# Designing a minibinder for a DUF1540 protein

A proline lies in a loop at the heart of this site, offering a small nonpolar ring for a binder to rest against. It belongs to our target, a DUF1540 domain-containing protein from Agrococcus. Every structure and outcome here is a computed prediction, untested by experiment.

Target sequence: MTIEQLPTVTSCSATDCGYNHDGCHAPAITVGGDGAGCATFLPLGIDGGLPKVISHVGACQRTECVHNQSALCLAGEVRIAGGQGTAHCETYEAA

Starting binder, 82 residues: SFYKIIYKKLEEALEMLKKEGKEDSEYYKEAEKIGALSKKEPNERHKLINYAFPVIMHLYETGKPENIKKAKELEKLFFKLN

Predicted starting complex, target first:
Amino acid sequence: MTIEQLPTVTSCSATDCGYNHDGCHAPAITVGGDGAGCATFLPLGIDGGLPKVISHVGACQRTECVHNQSALCLAGEVRIAGGQGTAHCETYEAA
Amino acid sequence: SFYKIIYKKLEEALEMLKKEGKEDSEYYKEAEKIGALSKKEPNERHKLINYAFPVIMHLYETGKPENIKKAKELEKLFFKLN
Repeated sequence: MTIEQLPTVTSCSATDCGYNHDGCHAPAITVGGDGAGCATFLPLGIDGGLPKVISHVGACQRTECVHNQSALCLAGEVRIAGGQGTAHCETYEAA
Repeated sequence: SFYKIIYKKLEEALEMLKKEGKEDSEYYKEAEKIGALSKKEPNERHKLINYAFPVIMHLYETGKPENIKKAKELEKLFFKLN
């Protein structure tokens, strides 16, 4: 499996994340924790990301999600919602 | 541990990229910035991702056959952590 085969993060509304520059530019994100949170969230004051890269879902700890297989996401694409210091996967669907 | 093996290989790749004069790359800068943070919690997959993926992408971006081979090796190692 290659990085390019991972699902893309097509949108993220967590504009207070240091990876969000009109979308997620993290190298990849990890989904985990309560509410299918984005564990990769970068608090204000830290700026990061790769301007030419569209982020991917690199891992998902929500093994009960219908898209999860062996801690990887098999959805074609993923949307992230958030604000006020948090973010979560909107594509999450418990089996 | 398997994480320690991957971290060692990532550090070697960054050193090689530095010797090739690639430290001005956005990929190199991202990996260097995040790599130190990842070592604080070395057995966490999401910390490793934030270090590993910029290095792998950087190796691919150089287009050199030896770097592409290293990138493929690192991808293979990373996806074995599942």

The proline is the target's Pro27, and the binder's third helix lies across it. The binder's second helix follows the target loop from Asp47 to Val53, while its fourth meets the target's N-terminus, including Ile3. Each step edits the current lead and is compared with it.

## The central proline and its flanks

Step 1 changes Glu26 to Phe, Glu30 to His and Phe53 to Met. The predicted interface is likely worse than the starting one. No reliable pose emerges, so we know only what was given up. The glutamates lay along the target's Gly49 to Pro51, with Glu30 hydrogen bonding to the backbone, and Phe53 covered the target's Ile3, Leu6, Pro27 and Ala28.

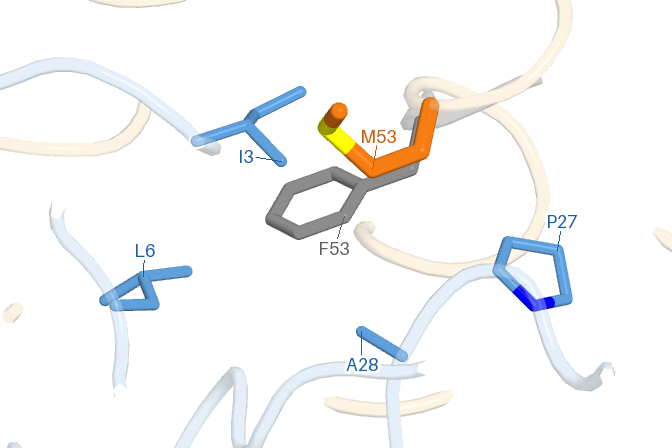
Phe53 to Met, laid onto the earlier pose near target Ile3, Leu6, Pro27 and Ala28, with the old side chain gray, the new one orange and target residues blue. Each close-up shows one of several predicted models, with close polar atoms joined by dashes; the text counts only contacts that most of the models share.

Step 2 changes Leu10 to Ile, Leu37 to Met and Tyr60 to Lys. Computed binding is tighter, and this becomes the current lead. None of the old residues held a steady target contact, but Lys60, on helix 3, forms a salt bridge with the target's Glu4. The binder's Glu75 now sits near Glu4 too, so a positive charge plausibly suits this acidic corner, though the other edits may contribute.

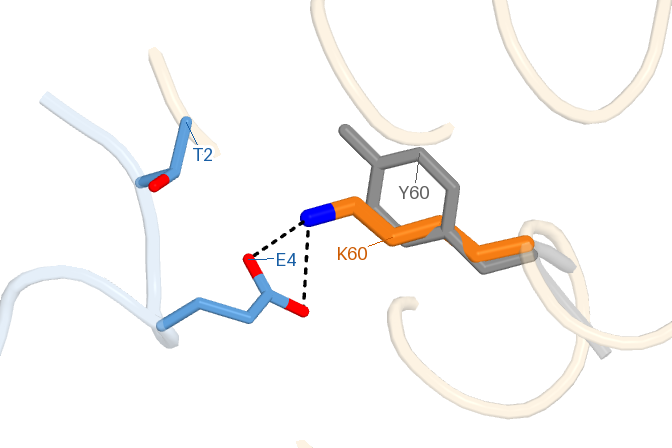
Tyr60 to Lys, with target Thr2 and Glu4.

Step 3 changes Glu26 to Leu and Pro54 to Trp. In the prediction, the pair appears to impair binding. Both keep their target partners, Pro51 and Pro27 respectively, and both add Leu50. However, the binder's Lys33 loses its hydrogen bond to the target's Asp47 backbone, and its Met57 leaves the target's Val53. The bulky indole may be nudging the surfaces out of register.

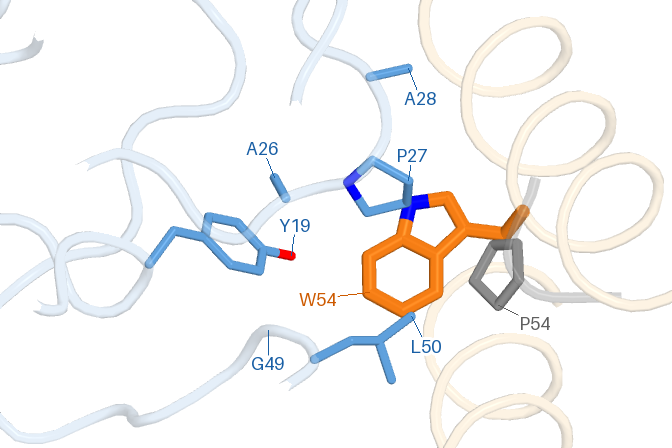
Pro54 to Trp, with target Tyr19, Pro27 and Leu50.

Step 4 changes Glu30 to Ile, Asn50 to His and Pro54 to Leu. The takeaway is that predicted binding deteriorates sharply. His50 hydrogen bonds to the target's Tyr19, which Asn50 only grazed, and Leu54 reaches the target's Leu50. But Ile30 has no polar group to keep the bond to the target's Gly49 backbone, and the binder's Glu26 and Met57 lose contacts. The added grease apparently cannot compensate.

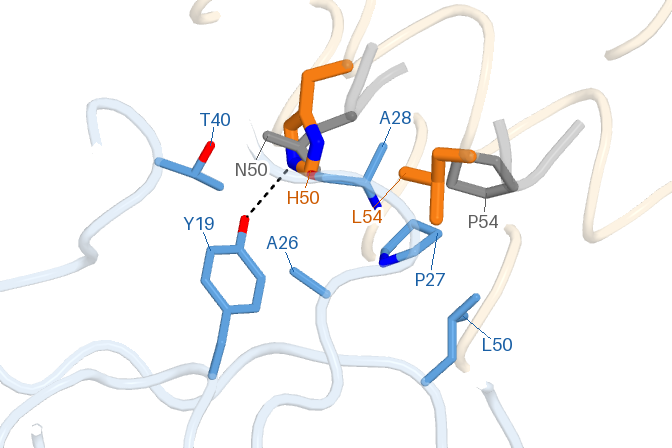
Asn50 to His and Pro54 to Leu, with target Tyr19, Pro27 and Leu50.

## Helices 3 and 4 and the target's N-terminus

Step 5 changes His46 to Asn and Asn82 to Met. The modelled interface is likely poorer than the current lead's. His46 rested on the target's Thr30, whereas Asn46 hydrogen bonds to both Thr30 and the Ala28 backbone. At the binder's tail, Met82 turns a glancing contact into packing on the target's Met1, Leu6 and Leu72. These apparent gains leave the result unexplained.

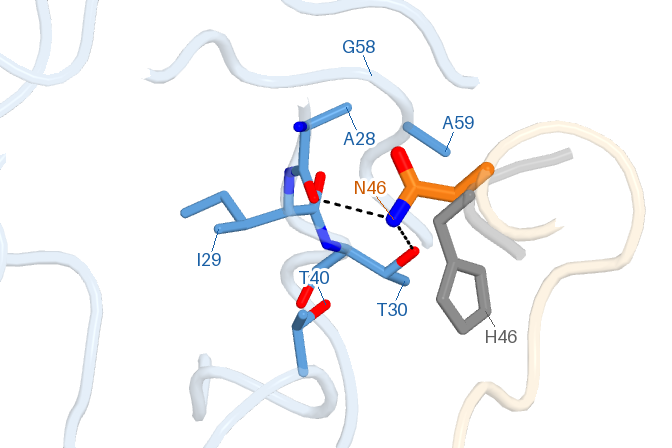
His46 to Asn, with the old binder laid onto the new pose beside target Ala28, Ile29 and Thr30.

Step 6 changes Arg45 to Lys, Phe53 to Leu and Glu75 to Asp. Binding is computed to be weaker. Lys45 loses the arginine's faint contacts, and Leu53 no longer reaches the target's Leu6. Asp75, one carbon shorter than glutamate, gives up the hydrogen bond to the target's Ile3 backbone. The binder's Ile56 and Met57 also leave Ile3, suggesting that shorter side chains loosen this whole corner.

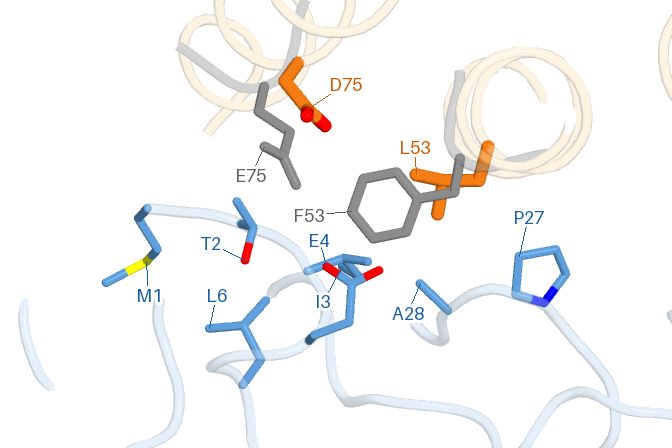
Phe53 to Leu and Glu75 to Asp, with target Thr2, Ile3, Leu6 and Pro27.

Step 7 changes Glu30 to Ile, Asn50 to His and Glu75 to Asp. Together they appear to impair predicted binding severely. There is no dependable pose to inspect. The two glutamates held the target's backbone at Gly49 and Ile3, so losing both anchors is a plausible cause, though His50 may also matter.

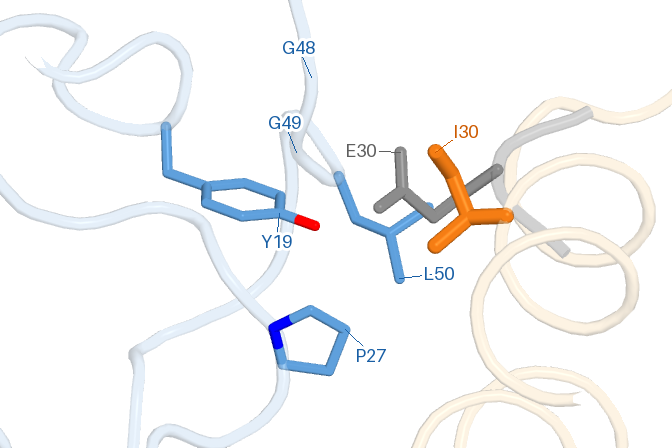
Glu30 to Ile, with target Pro27, Gly49 and Leu50.

Step 8 changes Arg45 to Tyr and Phe79 to His. Here, expected binding declines. Tyr45 settles on the target's Ala59, which the arginine only brushed. Phe79, on helix 4, covered the target's Met1, Thr2, Leu6 and Leu72, while His79 just skims Met1. A smaller, more polar ring seems a poor match for that largely nonpolar patch.

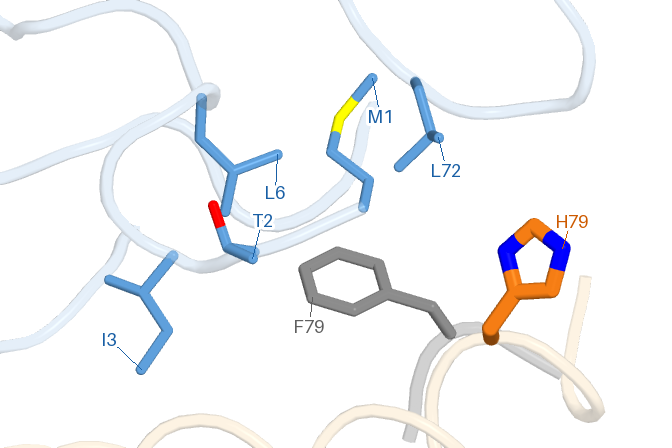
Phe79 to His, with target Met1, Thr2, Leu6 and Leu72.

Step 9 changes Ile49 to Trp and Phe53 to Lys. The predicted interface is likely far worse than the current lead's. Trp49 trades the target's Ala28 for Ile3 and hydrogen bonds to the Gly58 backbone. Lys53 bonds to the target's His56 and Pro27 backbone but leaves Leu6 and Ala28. Placing a charge among nonpolar residues probably costs more than those bonds return.

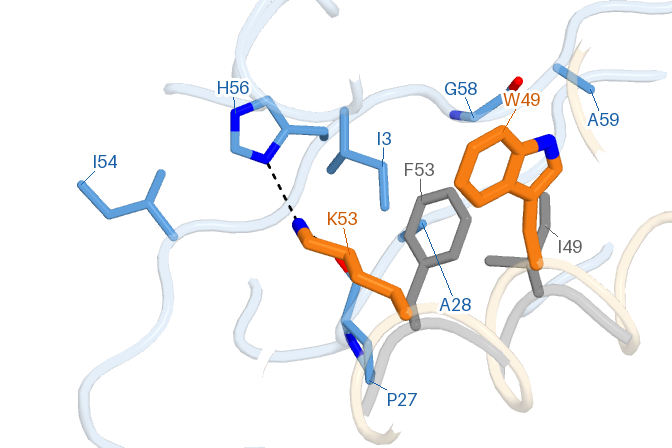
Phe53 to Lys and Ile49 to Trp, with target Ile3, Pro27, His56 and Gly58.

Step 10 changes His46 to Tyr, Met57 to Arg and Lys60 to Tyr. The computation gives weaker binding. The binder adopts a different pose, with Tyr46 moving from the target's Thr30 to Ala59 and Gln61. Arg57 abandons the target's Ile3, Pro27 and Val53 for the backbone of Ala39 to Phe41. Tyr60 lands near the target's Leu42 and Gly49, and the Glu4 salt bridge is gone. The new contacts apparently do not make up for the old.

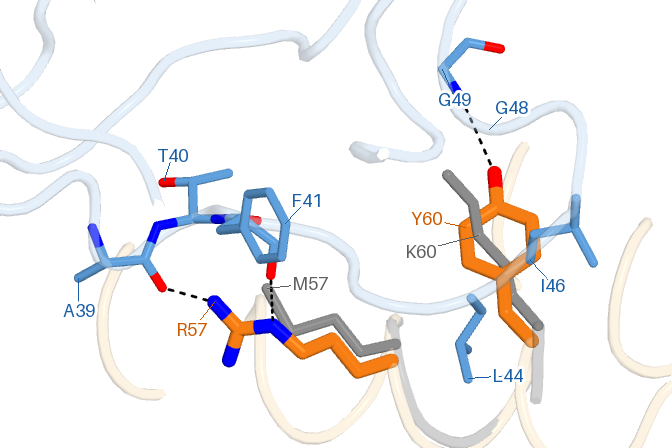
Met57 to Arg and Lys60 to Tyr, with the old binder laid onto the new pose near target Ala39, Thr40, Phe41 and Gly49.

## Helix 2 and its surroundings

Step 11 changes Glu26 to Phe, Glu30 to Leu and Asn50 to Tyr. The set appears to weaken modelled binding greatly, and no convincing pose is found. Leu30 cannot make the glutamate's bond to the target's Gly49 backbone, and Tyr50 may crowd the space by the target's Pro27. Positions 30 and 50 have again changed together, so their effects cannot be separated.

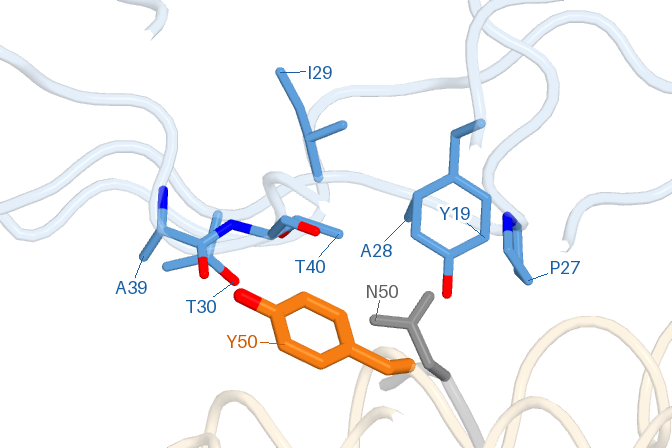
Asn50 to Tyr, laid onto the earlier pose near target Tyr19, Pro27 and Ala28.

Step 12 changes Glu23 to Asp and Tyr51 to Met. The upshot is that predicted binding improves greatly, and this variant becomes the current lead. Neither position, one in a loop and one on helix 3, steadily touches the target before or after. Elsewhere, the binder's Ile34, Met37 and Arg45 gain the target's Pro27, Leu42 and Gln61, respectively, while its Phe53 and Met57 let go of Leu6 and Val53. The effect looks indirect, perhaps a resettling of the binder's helices.

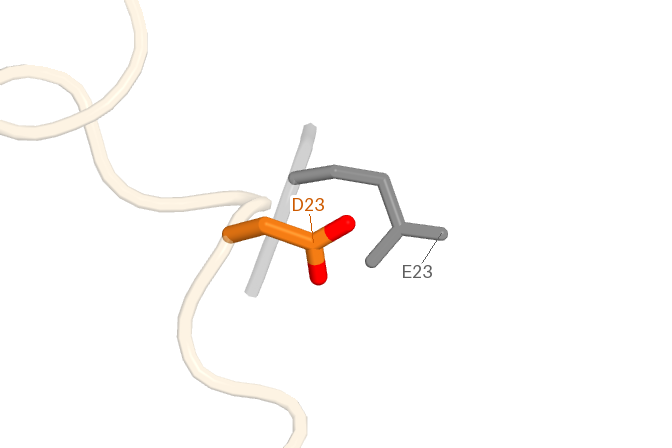
Glu23 to Asp, with no target residue close enough to draw.

## Along helix 3 and out to the tail

Step 13 changes Ile49 to Leu, Ile56 to Val and Asn82 to Thr. The computed interface is likely much poorer than the current lead's. Leu49 keeps the target's Gly58 but loses Ala28, while Val56 still touches Ile3. Thr82 shifts to the target's Leu72, dropping the hydrogen bond that Asn82 had by now formed with the Ser70 backbone. Even conservative swaps seem to disturb a close fit.

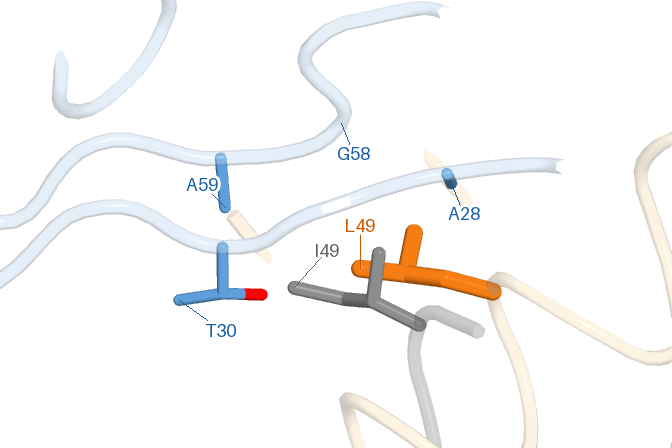
Ile49 to Leu, with target Ala28 and Gly58.

Step 14 changes Met37 to Phe, Pro54 to Leu and Lys60 to Tyr. Computed binding is far weaker, and the pose is too uncertain to read. Met37 and Pro54 had rested on the target's Leu42 and Pro27, where bulkier replacements may not fit. Tyrosine also lacks the charge for a salt bridge with the target's Glu4.

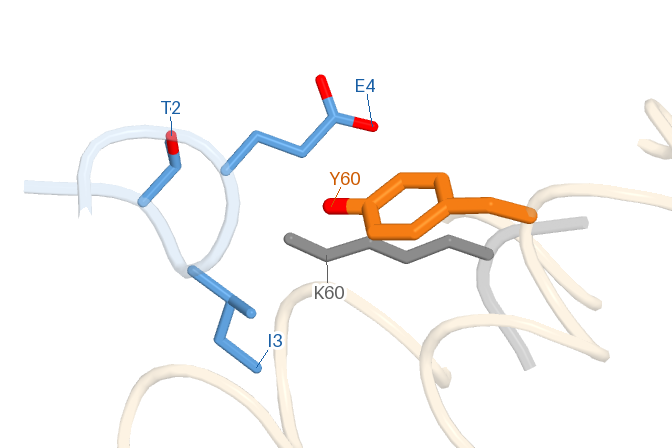
Lys60 to Tyr, with target Thr2, Ile3 and Glu4.

Step 15 changes Arg45 to Lys, Met57 to Leu and Asn82 to Gln. These appear to impair predicted binding heavily. Leu57 keeps the target's Ile3 and Glu4, but Lys45 loses Gln61, and Gln82 moves its backbone hydrogen bond from the target's Ser70 to Gly58. The binder's Glu26 and Ile49 also lose the target's Pro51 and Ala28, hinting at a wider shift.

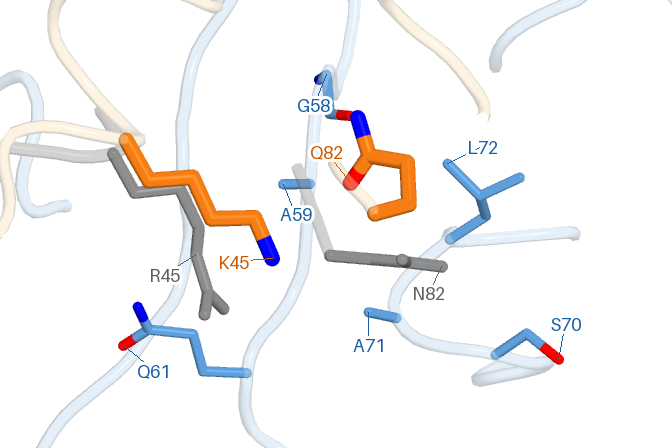
Asn82 to Gln and Arg45 to Lys, with target Gly58, Gln61, Ser70 and Leu72.

Step 16 changes Arg45 to Leu, Lys47 to His and Lys70 to Met. The takeaway is that modelled binding improves, making this the current lead. Leu45 rests on the target's Gln61 as the arginine did, and the binder's Ile49 gains the target's Ala59. Binder positions 47 and 70 have no steady target contact either way. A compact, uncharged residue may suit position 45, but it cannot be credited alone.

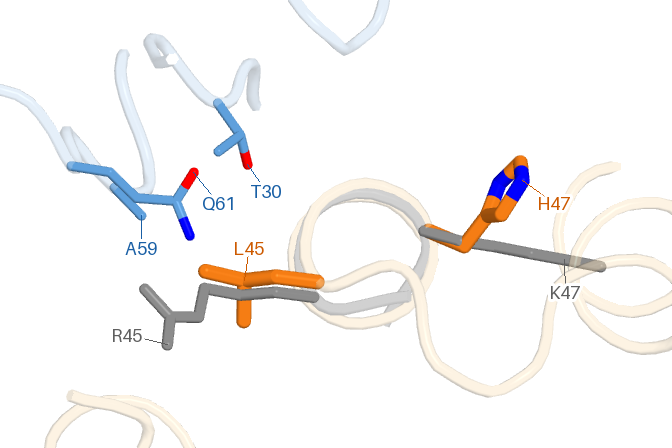
Arg45 to Leu and Lys47 to His, with target Thr30, Ala59 and Gln61.

Step 17 changes Phe79 to Gln and Asn82 to Thr. The predicted interface is likely far worse than the current lead's, and no trustworthy pose results. Asn82 had touched the target's Ala71, while Phe79 covered the target's Met1, Thr2, Ile3 and Leu72. As with histidine, a polar replacement probably leaves that patch poorly covered.

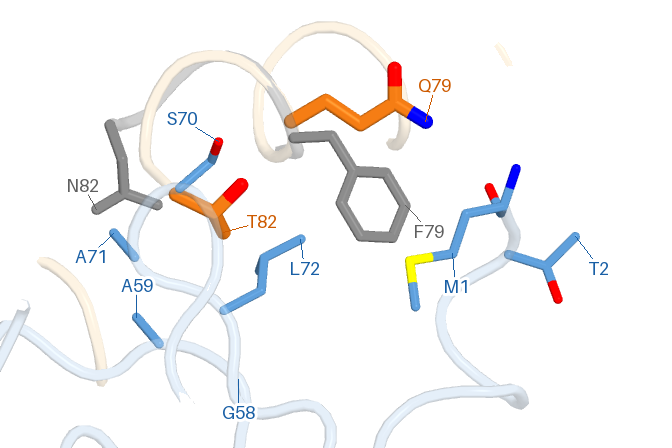
Phe79 to Gln and Asn82 to Thr, laid onto the earlier pose near target Met1, Thr2, Ala71 and Leu72.

## What this target wants

The best design comes from step 16 and also carries the edits of steps 2 and 12. Its interface is confidently modelled, and its predicted binding is far better than the starting binder's.

Final binder: SFYKIIYKKIEEALEMLKKEGKDDSEYYKEAEKIGAMSKKEPNELHHLINMAFPVIMHLKETGKPENIKMAKELEKLFFKLN

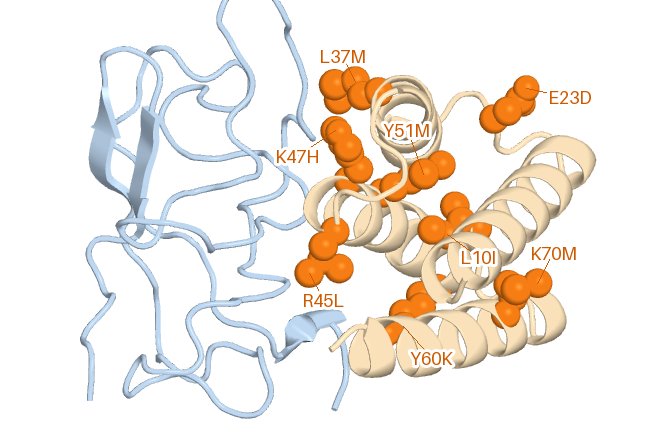
The final complex, with the target pale blue, the binder pale orange and side chains that differ from the start as orange spheres.

The predictions favor a nonpolar center. The binder's Phe53 spans the target's Ile3, Pro27 and Ala28, supported by Ile49 on Ala28, a compact Pro54 on Pro27, and Ile56 and Met57 on Ile3. A second aromatic ring, the binder's Phe79, covers the target's N-terminus and Leu72.

Around that center, they favor polar side chains with enough reach. The binder's Glu30, Lys33 and Glu75 bond to the target's backbone at Gly49, Asp47 and Ile3, and its Lys60 pairs with the target's Glu4. The binder's small Asn50 ends up bonding to the target's Tyr19 and Ala28 backbone, and its Leu45 suits the edge by the target's Gln61.

The modelled results argue against polar replacements for Phe53 or Phe79, extra bulk at binder positions 50 and 54, and losing the backbone-binding glutamates. Since edits always came in groups, each of these is an inference. New contacts alone often failed to improve the prediction, while one large gain came from residues with no steady target contact, so positions behind the interface deserve attention too.